Target, plastocyanin: MLRKSGLLALALAGHAAPLHAEEHYVLMMGAGYFPDVVYPVVGDTVRFVNSGDAAMMATATDGSWTTGSLPPEAVYILPVTEGLTQEYTNGLSLESDSFVSGVIDHANRAPIELENNQ

Starting nanobody, numbered sequentially along the chain: QVQLQESGGGLVQAGGSLRLSCAASGYKISNYYVGWYRQAPGKEREFVAAIKSDGKTYYADSVKGRFTISRDNAKNTVYLQMNSLKPEDTAVYYCAAKVERDSKFIEYWGQGTQVTVSS

Structure prediction before any mutation:
């Protein structure tokens, strides 16, 4: 007879997974990403939105993931997985005047502004 | 240089409203991407809303329909009107701007304003 320990595991899985996945927006602006660093945790997503007037992409520096070329107003949703390559570029040469880069930092927390002790 | 100063935070009951202000100096906000971000204790900083130079707006799904970002160019100020506030909206709220200078985009961040929503 199969004992349903899955009730406990189901309750834990149901509590952990769907309620706390956060979405982190990155606006692609042609000459840059806004913000140029986001701080998700594994299980979150990054939403890339091309807010510029020309096609743009975000591609991991090791090629492991890419948005592909997004036309203006297009959206790409990237899952944050363990081991996701953090650094990405617009795919241009470092020597290009149009080279830009960003970071998906899933290892550190966002810098917190100093507490206001006023 | 660009400086951003948030104001308008405070303590409010659930279901209430607040309006945050982000006053800019050094450059006109009409030429910026300006966004609001928030960070709750023990959580990562998350996107809330943004307005770009042409007035187009973007919202996180968690705030869409409740929050409105707007800009007053005469006061060089961006606002976040927050309605139907929930305890989950409790956070420090930061404004940020991405400004093009010399063919590069530079990020500026304010120091934050606390919003606390009691149940």

All structures and binding effects here are model predictions, and experiments might show something different.

## Step 1: E100S

The change E100S removes a CDR3 glutamate that has no lasting contact with the target. It is predicted to impair binding, so the starting design remains the incumbent. The variant cannot be placed reliably on the target, and the old contacts do not explain why.

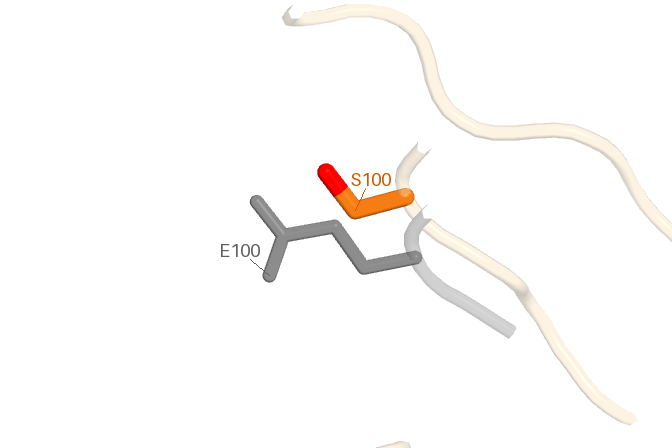
E100S, with no target residue near enough to draw; close-ups show old side chains in gray, new ones in orange and target residues in blue. Dashes in these pictures mark polar contacts in a single prediction; the description keeps to bonds found in a majority of the models.

## Step 2: Y33I and G35F

Y33I and G35F both fall in CDR1. Binder Y33 lies against target L27, M29, F34 and S51 and hydrogen-bonds to the backbone and side chain of S51, while binder G35 just grazes F34. The pair is predicted to bind more weakly and is dropped. No dependable complex emerges. A phenyl ring may not fit where glycine sat, but the two effects cannot be separated.

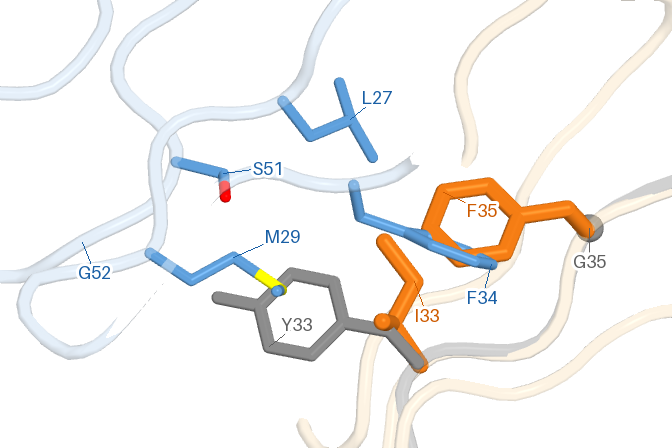
Y33I and G35F, overlaid on the incumbent's pose beside target L27, M29, F34 and S51.

## Step 3: Y33V

Y33V alone replaces the same tyrosine, which spans the target's hydrophobic patch and S51. It is predicted to improve binding greatly, and the variant becomes the incumbent. Valine keeps target M29 and F34 but gives up L27 and S51. In the framework, binder Y37 now meets target F34, and binder R45 meets target A110. The smaller residue may let this version of the nanobody settle closer elsewhere.

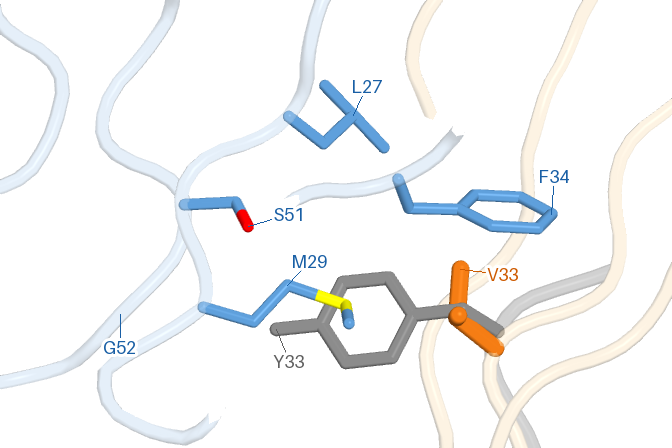
Y33V with target L27, M29, F34 and S51.

## Step 4: K98R

K98R alters a CDR3 lysine that rests against target M29 and F34, hydrogen-bonds to the backbone of target Y33 and forms a salt bridge with target D36. The variant is expected to be a much weaker binder, and lysine stays. Its binding mode is uncertain. Since the charge is preserved, the likely problem is fitting arginine's broader head into this site.

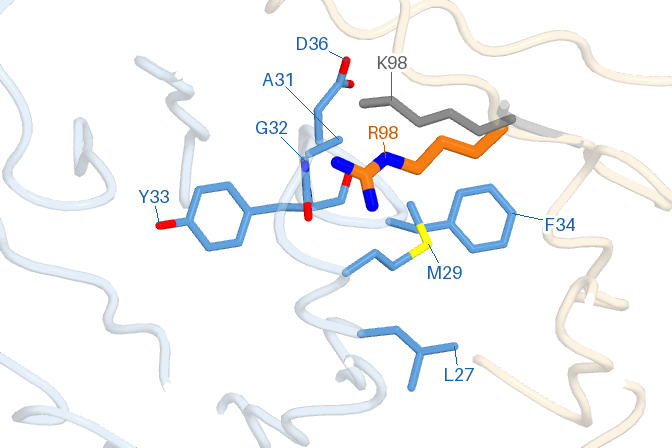
K98R, overlaid on the incumbent's pose near target M29, Y33, F34 and D36.

## Step 5: V99Y and I106S

In CDR3, V99Y enlarges a residue that only brushes target M29, and I106S shrinks one with no stable target contact. Together they are predicted to improve binding, and both enter the incumbent. Neither gains a contact of its own. Binder E44 picks up target E22 and V41, with a hydrogen bond to the V41 backbone, while binder K98 loses its hydrogen bond to target Y33. The benefit seems indirect and cannot be assigned to either change.

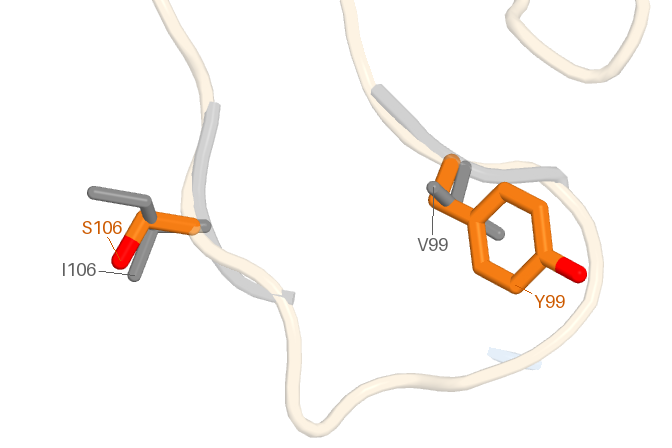
V99Y and I106S, with no target residue close enough to show.

## Step 6: Y58N and E100D

Y58N removes a CDR2 ring that covers target L27, V49 and S51, and E100D shortens a side chain now skimming target M29 and A31. This variant is predicted to bind far more weakly and is set aside. N58 keeps L27 and hydrogen-bonds to S51 but loses V49, while D100 remains peripheral. The framework gains contacts with target Y25 and R47 but loses hydrogen bonds to target H24, V41 and R109. Losing the ring's broad surface is a plausible cause, though it is not tested alone.

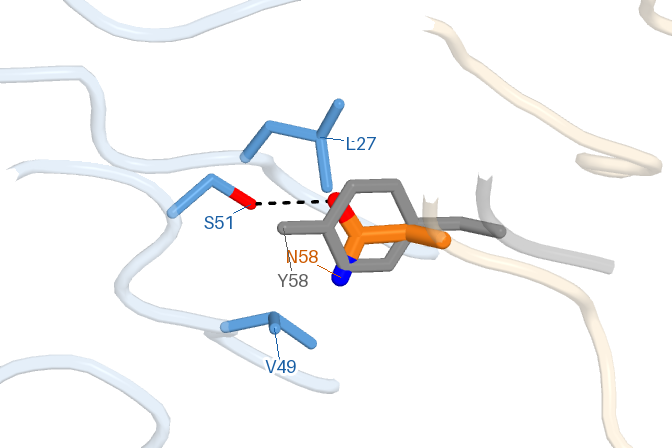
Y58N with target L27, V49 and S51.

## Step 7: V33P and Y58N

V33P replaces the valine touching target M29 and F34, and Y58N again takes the ring off target L27, V49 and S51. The combination is predicted to impair binding severely, so the incumbent stands. No trustworthy placement is found. Proline may distort CDR1, and a second setback involving Y58N suggests, without proving, that the ring matters.

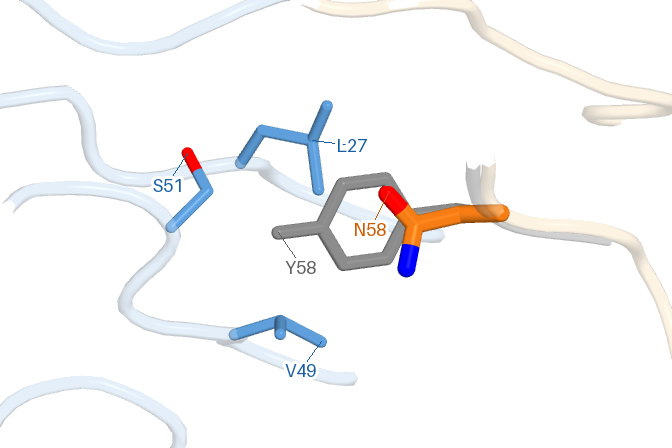
Y58N, overlaid on the incumbent's pose beside target L27, V49 and S51.

## Step 8: K52T and E100S

K52T shortens a CDR2 lysine that leans on target S51 and hydrogen-bonds to its backbone. With it comes E100S, at the fringe of target M29 and A31. Predicted binding is essentially unchanged, and neither is adopted. Both new residues touch the target only lightly. Binder K56 takes up a hydrogen bond to the S51 backbone and a salt bridge with target D53, which may compensate for the missing lysine.

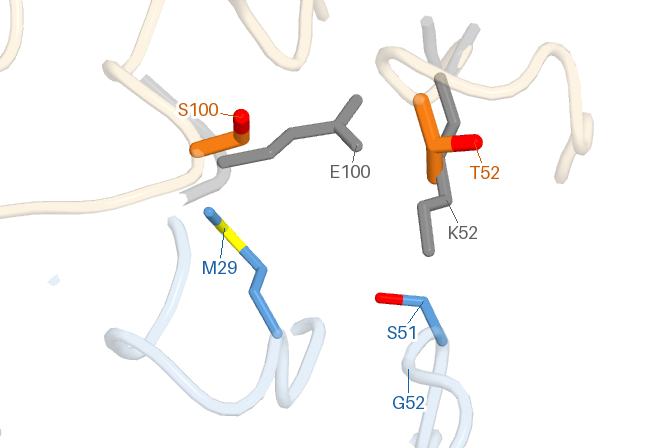
K52T and E100S with target M29, S51 and G52.

## Step 9: S103G and E107S

S103G alters a CDR3 serine in glancing contact with target A31, F99 and V100. E107S replaces a glutamate that lies along target F34, P35 and D36 and hydrogen-bonds to the D36 backbone. The result is expected to be a far weaker binder and is discarded. G103 forms a main-chain hydrogen bond with A31, but S107 retains only F34, and binder E44 trades contacts with target E22 and H24 for Y39. The glutamate's reach may be worth more than its repulsion from D36 costs, although glycine could also loosen the loop.

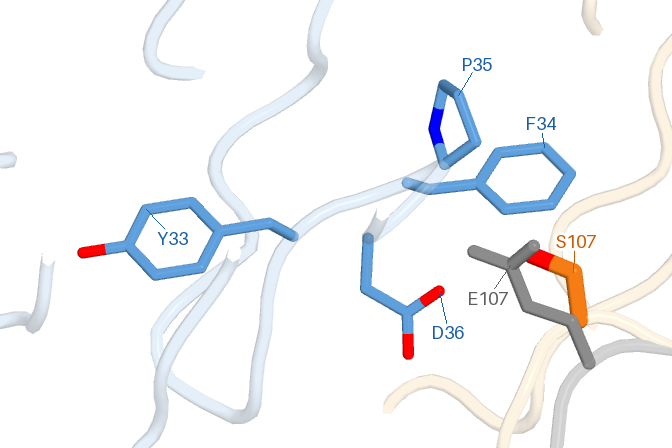
E107S with target Y33, F34, P35 and D36.

## Step 10: K98Y and E107D

K98Y replaces the lysine that touches target M29, Y33 and F34 and pairs with D36, while E107D shortens the glutamate bonded to the D36 backbone. These changes are predicted to impair binding heavily and are not kept. The model finds no clear arrangement for the complex. Tyrosine cannot supply the salt bridge, and aspartate may fall short of the backbone, so either could be responsible.

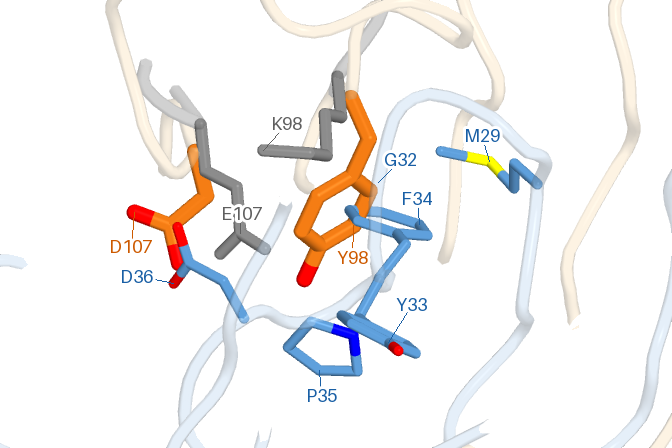
K98Y and E107D, overlaid on the incumbent's pose near target M29, Y33, F34, P35 and D36.

## Step 11: V33Y and K52T

V33Y returns tyrosine to the position against target M29 and F34, and K52T removes the lysine bonded to target S51. The variant is predicted to bind more tightly and takes over as incumbent. Binder Y33 regains target L27 and its hydrogen bonds to S51. T52 only grazes S51, binder K56 bonds to the S51 backbone, and binder K43 loses its bond to target R109.

Valine outranked tyrosine in step 3, so the preference appears to depend on context. Binder Y33 and K52 may crowd each other around S51, which shrinking either would relieve, though the CDR3 changes from step 5 could also contribute.

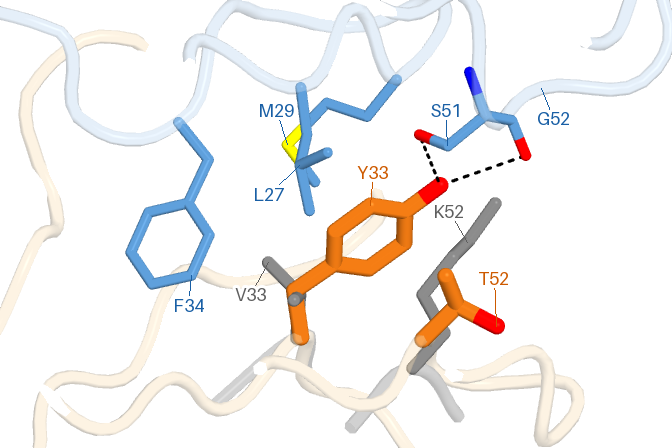
V33Y and K52T with target L27, M29, F34 and S51.

## Step 12: G35M and K56N

G35M adds a side chain where glycine scarcely reaches target F34. K56N removes the lysine that bonds to the target's S51 backbone and forms salt bridges with its D53 and E73. The pair is predicted to bind much more weakly, leaving the incumbent in place. M35 contacts target L27, F34 and P35, but N56 merely brushes E73, and binder E44 loses contacts with target E22, H24 and V41. The lost salt bridges may outweigh the added packing, or methionine may wedge the surfaces apart.

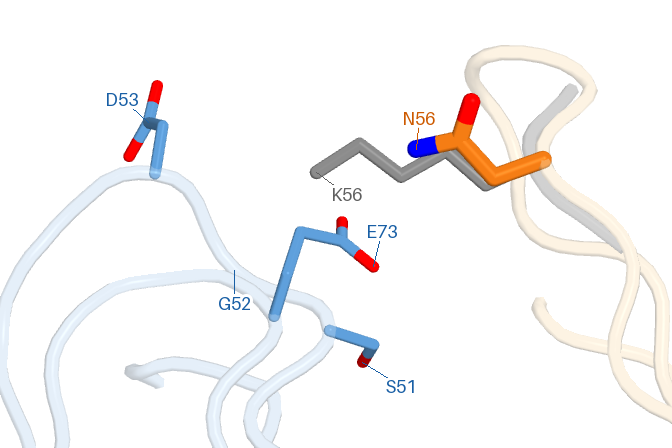
K56N with target S51, G52, D53 and E73.

## Step 13: Y33R and K56R

Y33R replaces the ring over target L27, M29, F34 and S51, and K56R replaces the lysine paired with target D53 and E73. A much weaker binder is expected, and neither change is retained. Both arginines hydrogen-bond to S51, but R33 loses L27 and R56 loses D53. Binder Y58 also leaves L27, and binder Y59 loses its backbone bond to target Y25. Preserving the S51 bonds thus seems insufficient when the surrounding fit is disturbed.

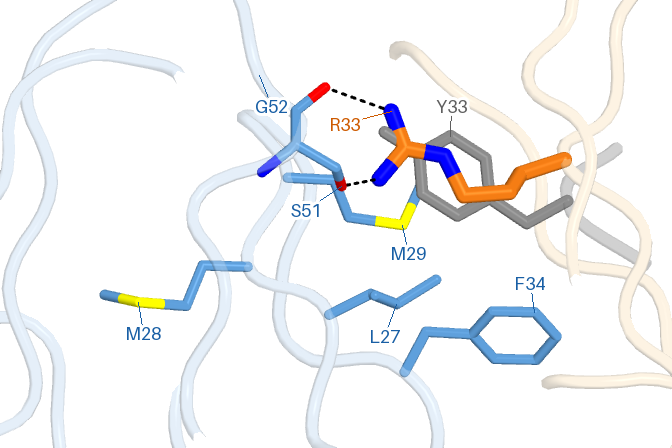
Y33R with target L27, M29, F34 and S51.

## Step 14: K98V and K104E

K98V removes the lysine that lies across target M29, Y33 and F34 to reach D36. K104E reverses a CDR3 charge that has no regular target partner. The changes are predicted to impair binding greatly and are dropped. The variant has no reliable docked position. K104E may contribute, but this fits the other K98 substitutions in suggesting a need for both lysine's shape and its charge.

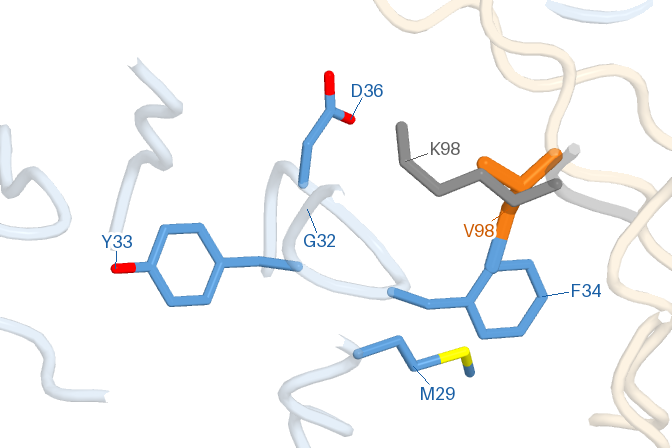
K98V with target M29, Y33, F34 and D36.

## Step 15: F105T

F105T replaces a CDR3 phenylalanine that touches target M29 and A31 in the starting design but has no persistent contact in the incumbent. The variant is predicted to bind about as tightly, and the incumbent is kept. Threonine does not engage the target either, so the ring appears dispensable in this background.

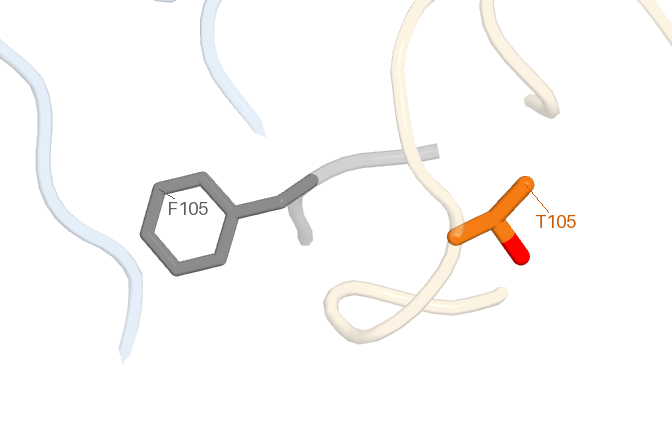
F105T, with the incumbent overlaid on the variant's pose and no target residue near enough to draw.

## Step 16: Y33M and E107K

Y33M swaps out the tyrosine linking the target's hydrophobic patch to S51. E107K reverses the charge of the glutamate beside target F34, P35 and D36. This design is expected to be a far weaker binder and goes no further. Its placement is unresolved. Lysine might seem a natural partner for D36, but it cannot accept a backbone hydrogen bond as glutamate can, and methionine lacks the hydroxyl for S51. Either loss could account for the result.

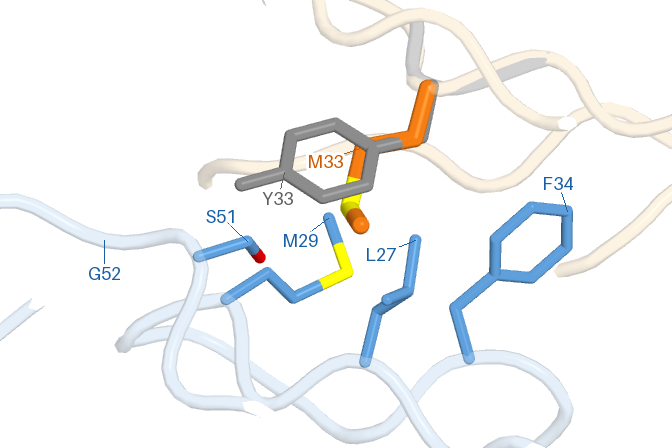
Y33M, overlaid on the incumbent's pose beside target L27, M29, F34 and S51.

## Step 17: D54T and R101K

D54T removes a CDR2 negative charge near target D53, and R101K alters a CDR3 residue in faint contact with target A31. The pair is predicted to leave binding much as it was and is not carried forward. T54 has no consistent contact, K101 still skims A31, and binder S103 gains a main-chain hydrogen bond with A31. The repulsion from D53 probably costs little, perhaps because water screens it.

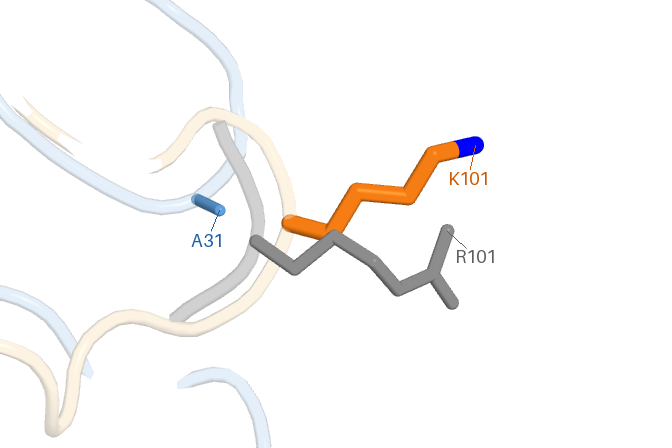
R101K with target A31.

## Step 18: Y33L

Y33L, on its own, replaces the tyrosine that covers target L27, M29 and F34 and hydrogen-bonds to target S51. The variant is predicted to bind far more weakly, so tyrosine stays. Leucine keeps the hydrophobic partners but loses S51. Binder Y37 and E100 gain target F34 and M29 respectively, while binder E44 loses contacts with target H24 and V41. With binder K52 gone, tyrosine's bonds to S51 may matter more than in step 3, though leucine's shape could also fit poorly.

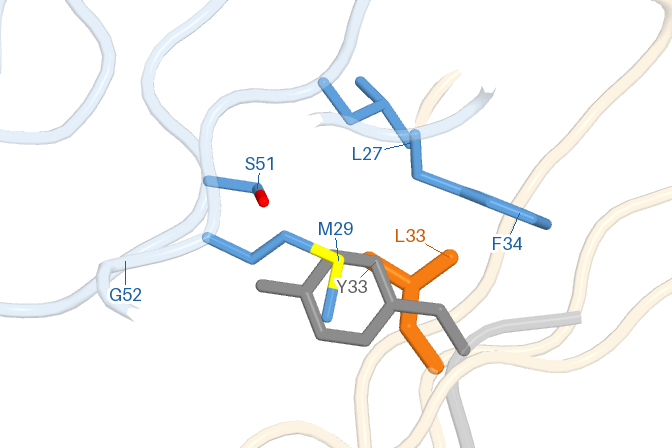
Y33L with target L27, M29, F34 and S51.

## The final design and what the target wants

The best-ranked design is the incumbent from step 11. It differs from the start by K52T, V99Y and I106S and is predicted to bind far more tightly, in a confidently modelled complex.

Final sequence: QVQLQESGGGLVQAGGSLRLSCAASGYKISNYYVGWYRQAPGKEREFVAAITSDGKTYYADSVKGRFTISRDNAKNTVYLQMNSLKPEDTAVYYCAAKYERDSKFSEYWGQGTQVTVSS

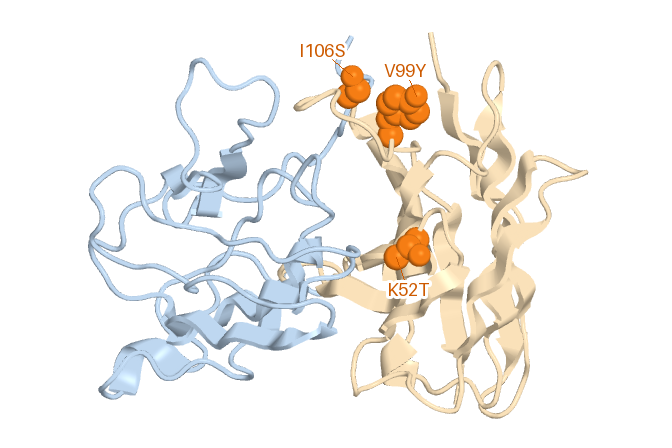
The final complex, with the target in pale blue, the binder in pale orange and side chains that differ from the start as orange spheres.

The predictions favor a binder that covers the target's L27, M29, F34 and P35 patch and makes polar contacts at its edges, around S51 and D36. At binder position 33 they favor tyrosine alongside T52, or valine in the background containing K52, so these positions are best judged together. In CDR2, they point to an aromatic ring at 58 over target L27 and V49, and a lysine at 56 between target D53 and E73. In CDR3, they favor lysine at 98 for the salt bridge to target D36, and glutamate at 107 to reach that residue's backbone. The evidence for 56, 58 and 107 comes only from paired changes, as does the preference for Y99 with S106.

Framework Y37, E44, R45 and F47 extend the modelled interface but are untested. Binder positions 54, 101 and 105 appear tolerant. The predictions argue against replacing binder K98, even with arginine, against leucine at 33 beside T52 and, less certainly, against bulk at 35. They also give no support for removing an acidic residue merely because it sits near a like charge on the target.